The target is the flagellar protein FliT from Propionivibrio, possibly a single domain of it.

Target sequence: MEIERQYLAALDLTHQMVIAAGTQDWETLTGLEKLRAERIAATPSIASLTSSLEPALARRIATIITEIERENVEILEQIQAWQKHARILLRLDKSEPLPERQQ

Starting nanobody, numbered sequentially along the chain: QVQLVETGGGLVQAGGSLRLSCAASGNIRHIRSMGWFRQAPGKQRELVAAINLVGSTNYADSVKGRFTISRDNTKGSVYLQMNSLKPEDTAVYYCAADDNYLLSDDPDYWGRGTQVTVSS

The two are predicted to dock like this:
Amino acid sequence: MEIERQYLAALDLTHQMVIAAGTQDWETLTGLEKLRAERIAATPSIASLTSSLEPALARRIATIITEIERENVEILEQIQAWQKHARILLRLDKSEPLPERQQ
Amino acid sequence: QVQLVETGGGLVQAGGSLRLSCAASGNIRHIRSMGWFRQAPGKQRELVAAINLVGSTNYADSVKGRFTISRDNTKGSVYLQMNSLKPEDTAVYYCAADDNYLLSDDPDYWGRGTQVTVSS
């Protein structure tokens, strides 16, 4: 399935982003985000295709989207946890700050 | 650590069927895909079939329509139903598992393999 594989590729990039965030590899995370954005931009919208998709395929794609959303939440939680830790370190002792996308 | 154990191999006549089973144990929470590779003597190991947590499957062209991969979500087991077997299917079949949704060419975990021999 071409469309299913496009969504799976986005999910796989998202999962790699979870791993990168969990190991505080922010440079890799940023690169993966850019690749994922390019992949998503090239992927047809599920809304534009849902009426033509076989029900089993549509259900699998919906499951993939739900899993991407779940892993996005995990990525954000890892970023927020690191930001909280970094604020504590900066108040108590000066250290080399890690790059953050909006700091 | 993940351990993979294959069962169901054996000797079968051409045109016959076999069902391979792979049981995963240990820390299986991180496994996103599982599948089967095979290696005949003197040949490179090749992907036969894969399935992932979202139910997507992939097959080698040489087995499409004859082999079916399935997953038992309650047991963490993966199965390969092999129908219309040919002598060319003779190989050691390996269960493999990975922390990627698309099973890679070099998965993180491997089973010990089970021999499938198809006689003419």

All structures and binding outcomes here come from computation, and none has been measured.

## Candidate 1

G55E with Y101R ranks far lower than the starting design, the first incumbent. In the binder's CDR3 loop, Tyr101 packs against target Leu11 and His15, hydrogen-bonds to Glu67 and makes a backbone hydrogen bond with Asp12. Gly55, in CDR2, only grazes target Arg60. The candidate has no reliable binding pose. Exchanging a broad ring for a flexible, charged chain is a plausible cause, but either mutation could be responsible.

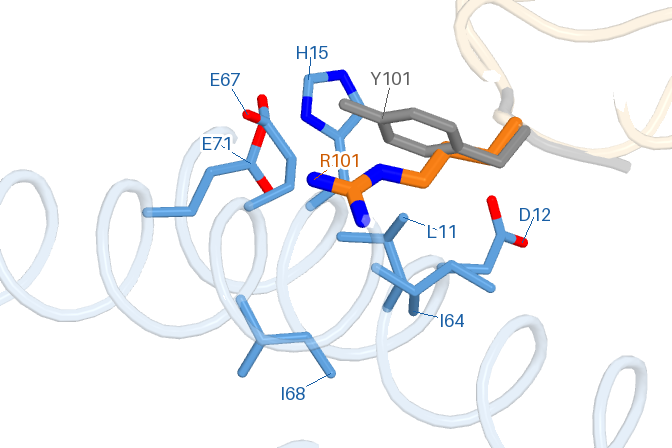
Y101R overlaid on the incumbent's pose, with the old side chain gray, the new one orange and target residues, including Leu11, His15 and Glu67, blue. In every panel, a dashed line is a polar contact in that particular model; the text counts only contacts that most of the models share.

## Candidate 2

G55M with Y101D also gives a large predicted loss, with no dependable pose. Aspartate is too short to replace the binder's tyrosine ring, and it would bring negative charge near target Asp12 and Glu67. Both charges have now fared badly at position 101, though always alongside the loss of Gly55.

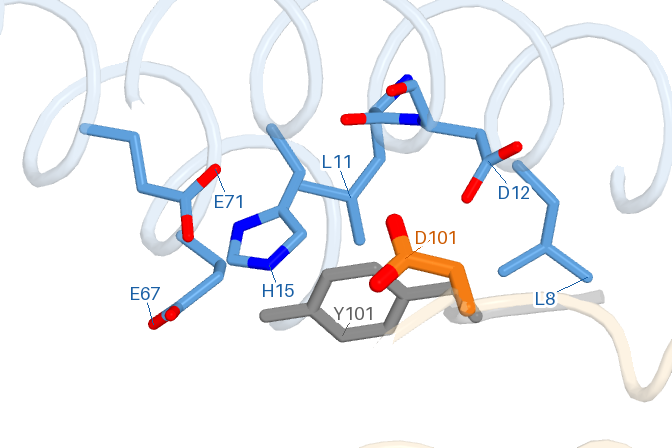
Y101D overlaid on the incumbent's pose, near target Leu11, Asp12, His15 and Glu67.

## Candidate 3

The CDR3 pair D99S and L102R is predicted to impair binding. In the incumbent, Asp99 hydrogen-bonds to target His15, and Leu102 rests on target Leu8. The candidate's placement is too uncertain to show what replaces these contacts. Serine has less reach than aspartate, and arginine brings charge to a hydrophobic contact, so both are suspects.

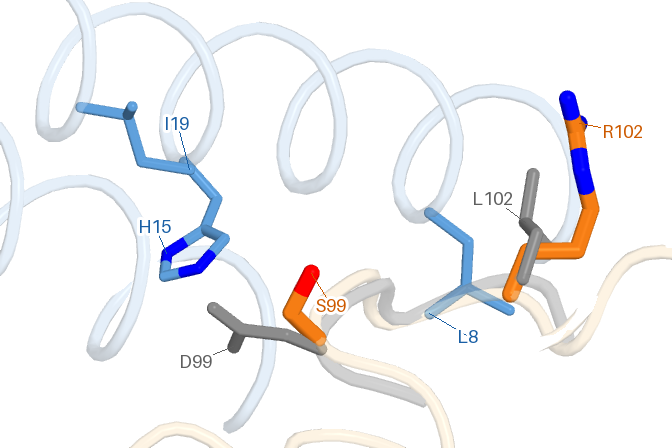
L102R and D99S, with target Leu8, His15 and Ile19.

## Candidate 4

With V54S and N58H, both in CDR2, the design ranks far lower. The incumbent's Val54 packs against target Thr63 and Ile64, while its Asn58 hydrogen-bonds to target Arg5. No convincing pose emerges after the swap. A small, polar serine would probably cover that nonpolar patch poorly, although the histidine may contribute too.

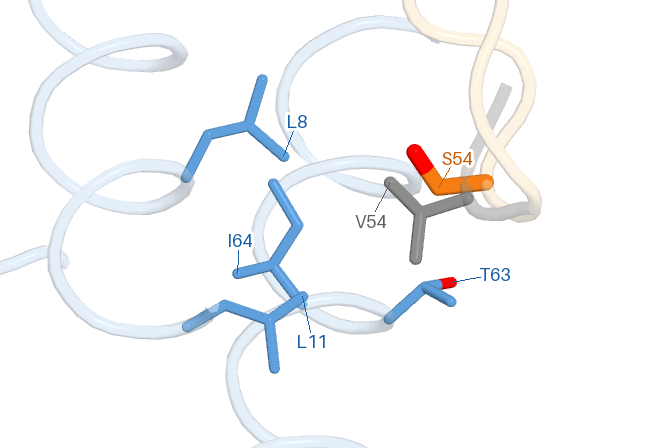
V54S overlaid on the incumbent's pose, near target Leu11, Thr63 and Ile64.

## Candidate 5

V54I is predicted to improve binding and becomes the incumbent. Isoleucine keeps valine's contacts with target Thr63 and Ile64 and, being one carbon larger, also reaches Leu11. The likely benefit is fuller packing between these helical stretches of the target.

Other contacts shift too. Binder His30, in CDR1, gains a backbone hydrogen bond with target His15 and packs on Ile19. Binder Asp99 also settles against Ile19, while losing a hydrogen bond to His15.

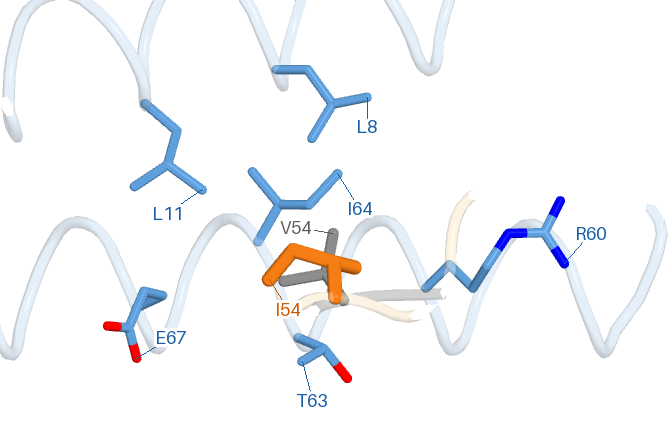
V54I, with target Leu11, Thr63 and Ile64.

## Candidate 6

I54V with N100Y brings a large predicted loss, and the pose becomes unreliable. The first mutation gives back the isoleucine just gained. The second removes the binder's Asn100, in CDR3, which packs against target Asp12 and hydrogen-bonds to Gln16. Since the starting design has a defined pose with valine, suspicion falls mainly on the tyrosine.

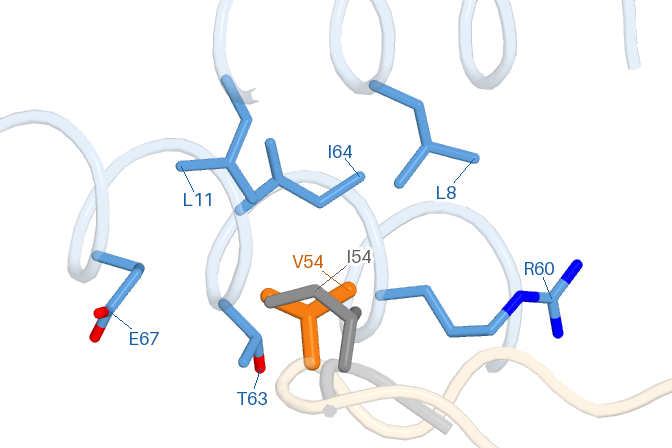
I54V, with target Leu11, Thr63 and Ile64.

## Candidate 7

N58Y with L102M ranks about level with the incumbent, which stays. Binder residue 58 only brushes target Arg5, whether it is asparagine or tyrosine. Met102 keeps leucine's packing on target Leu8 and Ala9 and its backbone hydrogen bond with Asp12, but loses Arg5. Binder His30 and Asp99 also lose the contacts they gained with V54I. The unchanged rank suggests that those contacts are secondary and that position 102 accepts another nonpolar side chain.

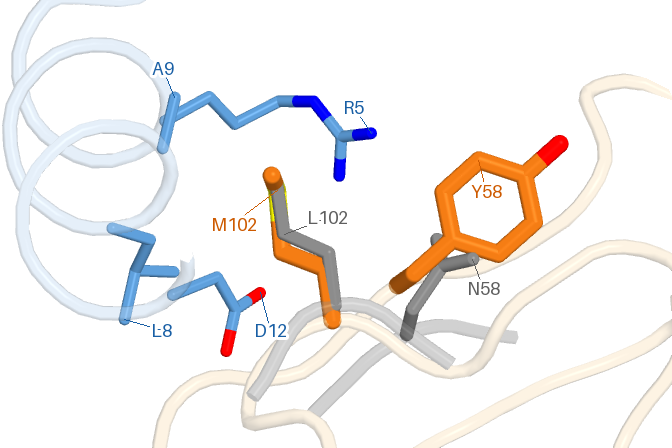
L102M and N58Y, with target Arg5, Leu8, Ala9 and Asp12.

## Candidate 8

N100Y alone ranks far lower and leaves no trustworthy pose. This mutation is therefore enough to account for a drop like that of candidate 6. The binder's compact asparagine can lie against target Asp12 while hydrogen-bonding to Gln16, whereas tyrosine is much bulkier and holds its polar group farther out. The site seems to need a particular polar geometry.

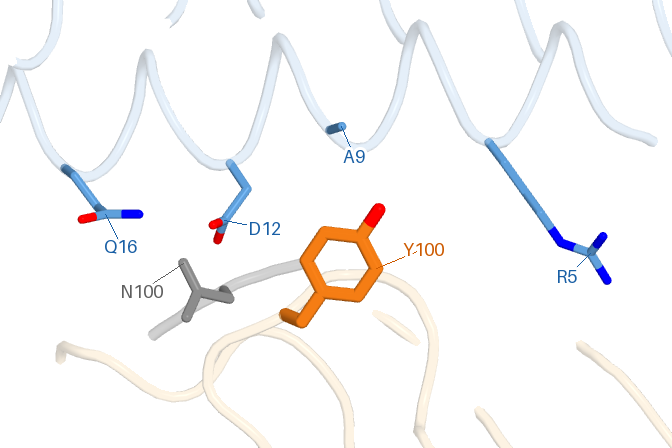
N100Y, with target Asp12 and Gln16.

## Candidate 9

Y101M is predicted to impair binding severely. In this incumbent, Tyr101 packs against target Leu11, Asp12 and His15, keeps its backbone bond with Asp12 and hydrogen-bonds to Glu71. With methionine, the binder cannot be placed with confidence. This is the first test of position 101 by itself, and it suggests that hydrophobicity is insufficient: the flat ring, its hydroxyl or both appear to matter.

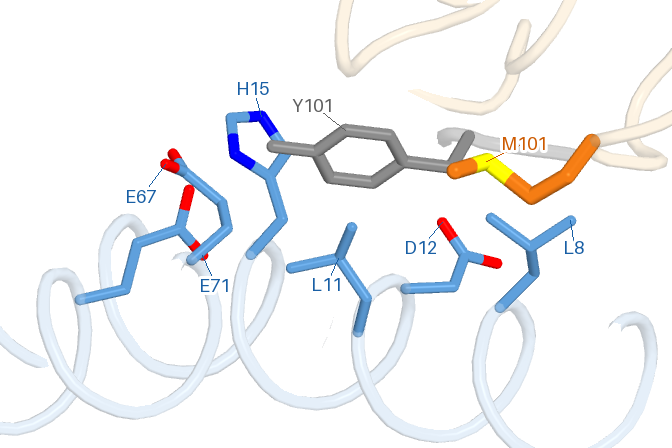
Y101M, with target Leu11, Asp12, His15 and Glu71.

## Candidate 10

R32H with I54V yields a predicted loss. In CDR1, the binder's Arg32 packs on target His15 and forms a salt bridge with Glu71, despite lying near the like-charged Arg70. His32 keeps only the packing, and Val54 no longer reaches target Leu11.

Binder His30 and Asp99 lose their contacts with target Ile19, and His30 its bond with His15. Asp99 regains its own His15 bond, and binder Ser56 now packs on target Leu8. Undoing V54I could explain the decline, so the salt bridge's value remains unclear.

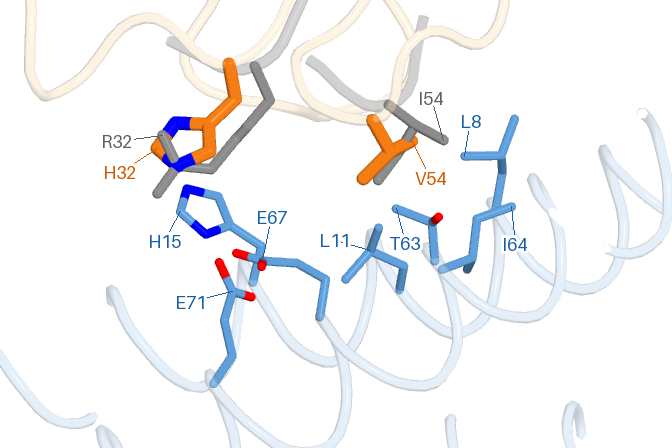
I54V and R32H, with target Leu11, His15, Ile64 and Glu71.

## Candidate 11

N52W with S56W ranks far lower, with no credible pose. Both sit in CDR2, where the incumbent's Asn52 lightly touches target Leu8 and its Ser56 hydrogen-bonds to target Glu4. Two tryptophans may be more than this space can hold, and one of them replaces a hydrogen-bonding hydroxyl. Their separate effects are unknown.

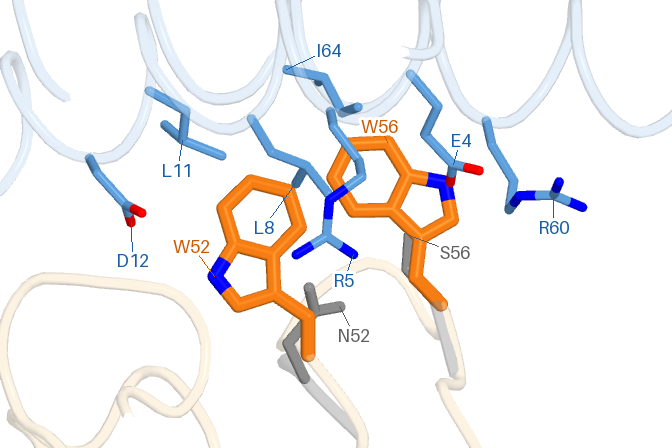
S56W and N52W overlaid on the incumbent's pose, near target Glu4, Arg5 and Leu8.

## Candidate 12

L102R on its own causes a large predicted loss. The incumbent's Leu102 packs against target Arg5, Leu8 and Ala9 and makes a backbone hydrogen bond with Asp12. With arginine, the pose is uncertain. A positive charge probably suits neither the nonpolar surface nor the nearby Arg5, which fits both the tolerance of methionine in candidate 7 and the loss in candidate 3.

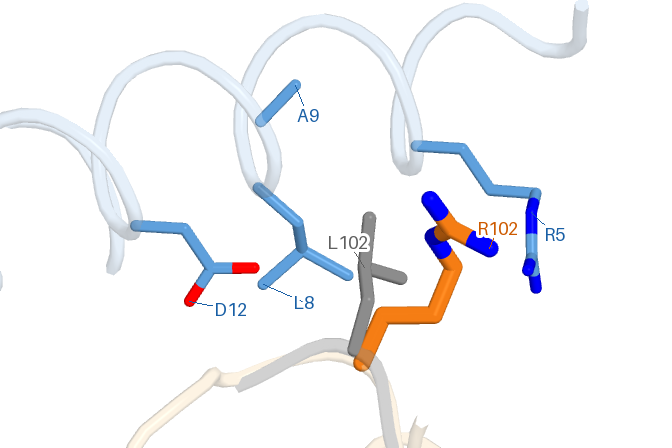
L102R overlaid on the incumbent's pose, near target Arg5, Leu8, Ala9 and Asp12.

## Candidate 13

Combining D99S and Y101K is predicted to impair binding heavily, and no firm pose remains. The incumbent's Asp99 packs on target Ile19, a contact that a shorter serine may miss. Lysine removes the ring that lies across target Leu11, Asp12 and His15. Given the methionine result, losing Tyr101 could be sufficient, so this says little about Ser99.

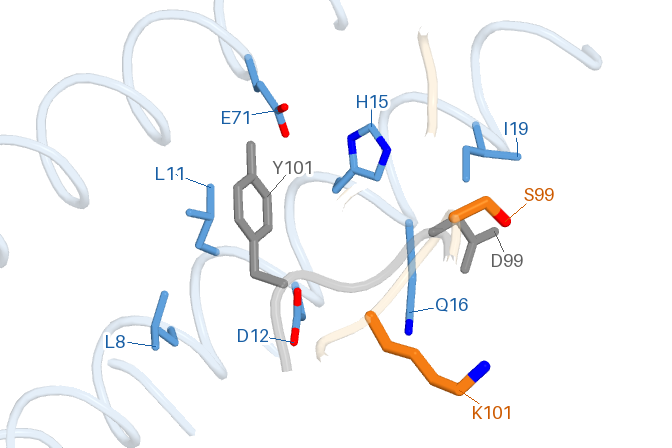
Y101K and D99S overlaid on the incumbent's pose, near target Leu11, Asp12, His15 and Ile19.

## Candidate 14

S56T with D99I ranks higher, and both mutations pass into the new incumbent. Binder Thr56 preserves the hydrogen bond to target Glu4 and, with its extra methyl group, adds packing on Glu4 and Leu8. Binder Ile99 lies against target Ile19 as aspartate did, but offers it a hydrophobic partner in place of a charge. Either could drive the predicted gain.

Nearby, binder Tyr101 picks up packing on target Leu8 and loses it on His15, while binder Leu102 loses target Ala9.

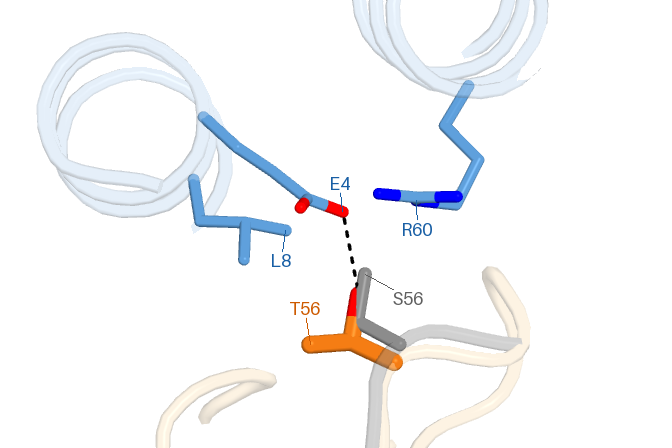
S56T, with target Glu4, Leu8 and Arg60.

## Candidate 15

N100T ranks far lower. Here the contacts can be compared directly: the binder's threonine makes only a glancing contact with target Asp12, and the hydrogen bond to Gln16 is gone. Although polar, threonine is shorter than asparagine and branches close to the backbone. Together with N100Y, this suggests that the reach and shape of the amide matter.

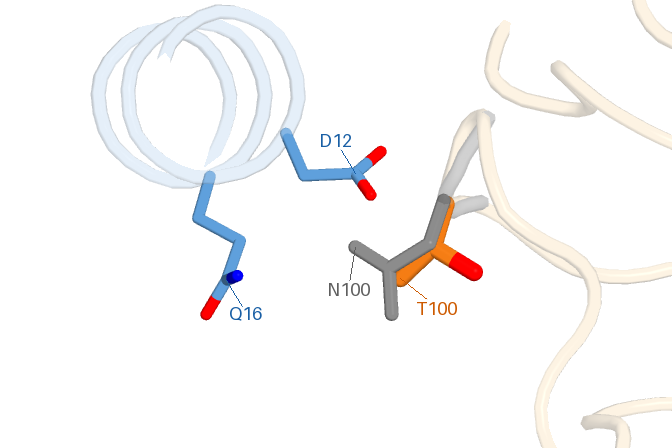
N100T, with target Asp12 and Gln16.

## Candidate 16

L53T with L102I gives a predicted gain and takes over as the incumbent. Binder residue 53, in CDR2, has no persistent target contact before or after. Ile102 retains leucine's packing on target Leu8 and its backbone hydrogen bond with Asp12. The visible change is that neighbouring binder Tyr101 packs on target His15 again. A subtle adjustment of the loops is possible, but the contacts neither clearly explain the gain nor assign it to one mutation.

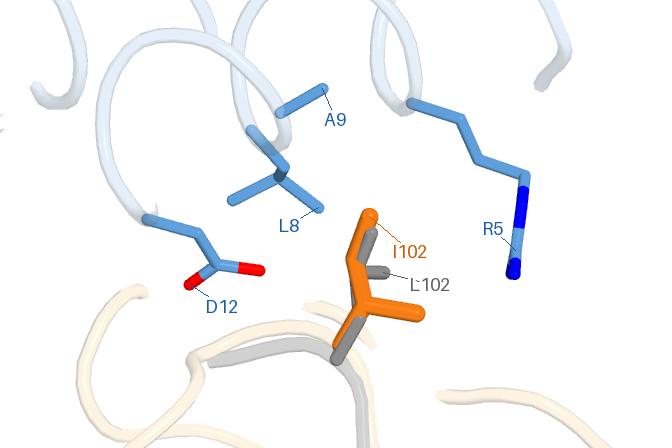
L102I, with target Arg5, Leu8, Ala9 and Asp12.

## Candidate 17

N100T with I102V is predicted to impair binding sharply. Binder Val102 makes the same contacts with target Leu8 and Asp12 as isoleucine. Binder Thr100 packs on Asp12 this time, yet still lacks the hydrogen bond to target Gln16. That missing bond is common to both threonine candidates and is the likeliest cause, leaving valine's own effect unresolved.

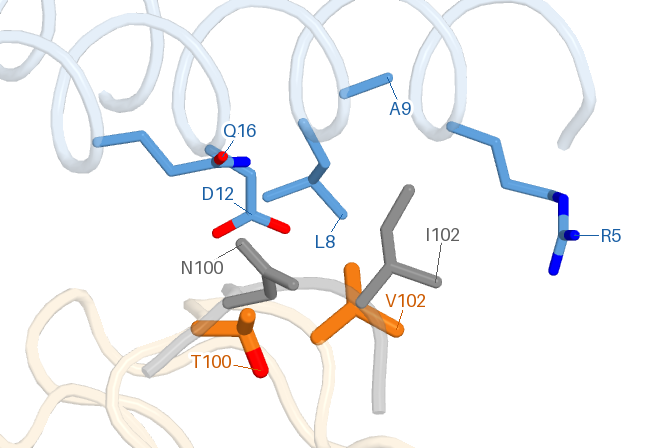
I102V and N100T, with target Leu8, Asp12 and Gln16.

## Candidate 18

R32Y with Y101T ranks far lower and has no well-defined pose. In this incumbent, Arg32 packs on target His15 without its earlier salt bridge. Tyr101 covers target Leu11, Asp12 and His15, but its only hydrogen bond is now the backbone one with Asp12. Threonine is probably too small to cover the same surface, although the tyrosine at position 32 may add to the loss.

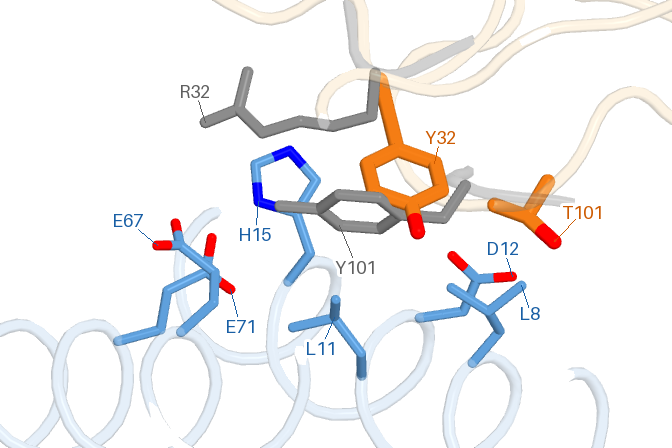
Y101T and R32Y overlaid on the incumbent's pose, near target Leu11, Asp12 and His15.

## Candidate 19

N52L produces a large predicted loss, leaving the binder without a reliable pose. Its Asn52 scarcely meets target Leu8, so the contacts do not explain the result. Asparagine may help hold CDR2 in shape, which would also fit the loss in the tryptophan candidate.

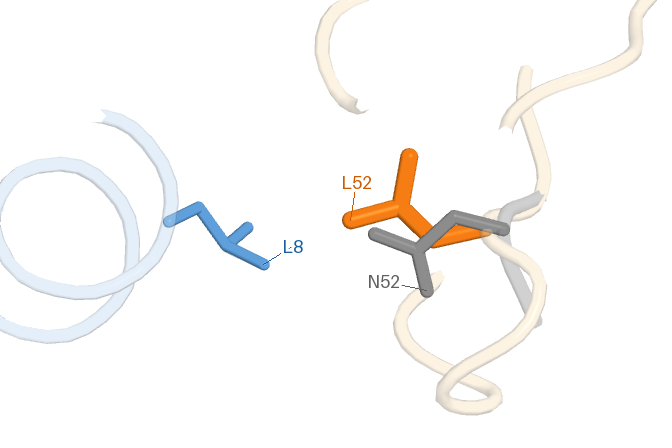
N52L overlaid on the incumbent's pose, near target Leu8.

## The final design

Candidate 16 is the best design overall. It carries L53T, V54I, S56T, D99I and L102I, ranks far higher than the start and has a confidently predicted interface.

Final sequence: QVQLVETGGGLVQAGGSLRLSCAASGNIRHIRSMGWFRQAPGKQRELVAAINTIGTTNYADSVKGRFTISRDNTKGSVYLQMNSLKPEDTAVYYCAADINYILSDDPDYWGRGTQVTVSS

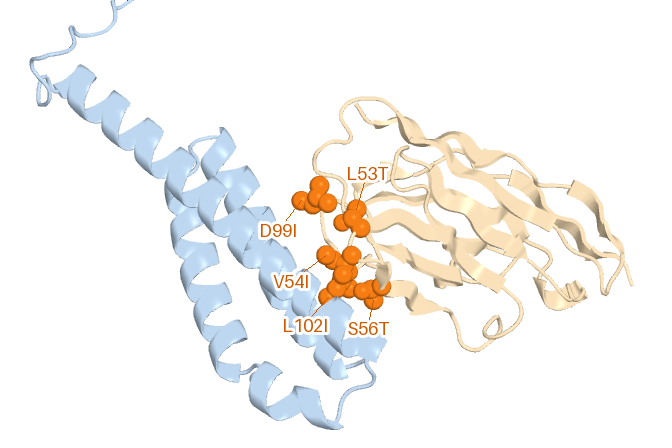
The whole final complex, with the target pale blue, the binder pale orange and side chains that differ from the start as orange spheres.

## What this target wants

The predictions favor a binder whose CDR3 follows the helical target surface from Leu8 to Ile19. Binder Tyr101 is central, covering target Leu11, Asp12 and His15, and every candidate that replaces it ranks far lower. Binder Asn100 appears equally demanding, with an amide suited to target Gln16. On either side, the predictions favor nonpolar residues: isoleucine at 99 against target Ile19, and isoleucine at 102 against target Leu8, where leucine and methionine also seem acceptable.

In CDR2, modest enlargements are favored. Ile54 packs against target Leu11, Thr63, Ile64 and Glu67, and V54I is the only gain traced to a single mutation. Thr56 combines a hydrogen bond to target Glu4 with packing on Leu8. From CDR1, His30 and Arg32 pack on target His15, and His30 also reaches Ile19, though neither is tested alone.

The predictions argue against replacing binder Asn52, Asn100 or Tyr101, and against arginine at 102. Less certainly, because they appear only in pairs, they disfavor serine at 54 and tryptophans at 52 and 56. The favored changes preserve the key polar contacts and refine the nonpolar packing around them.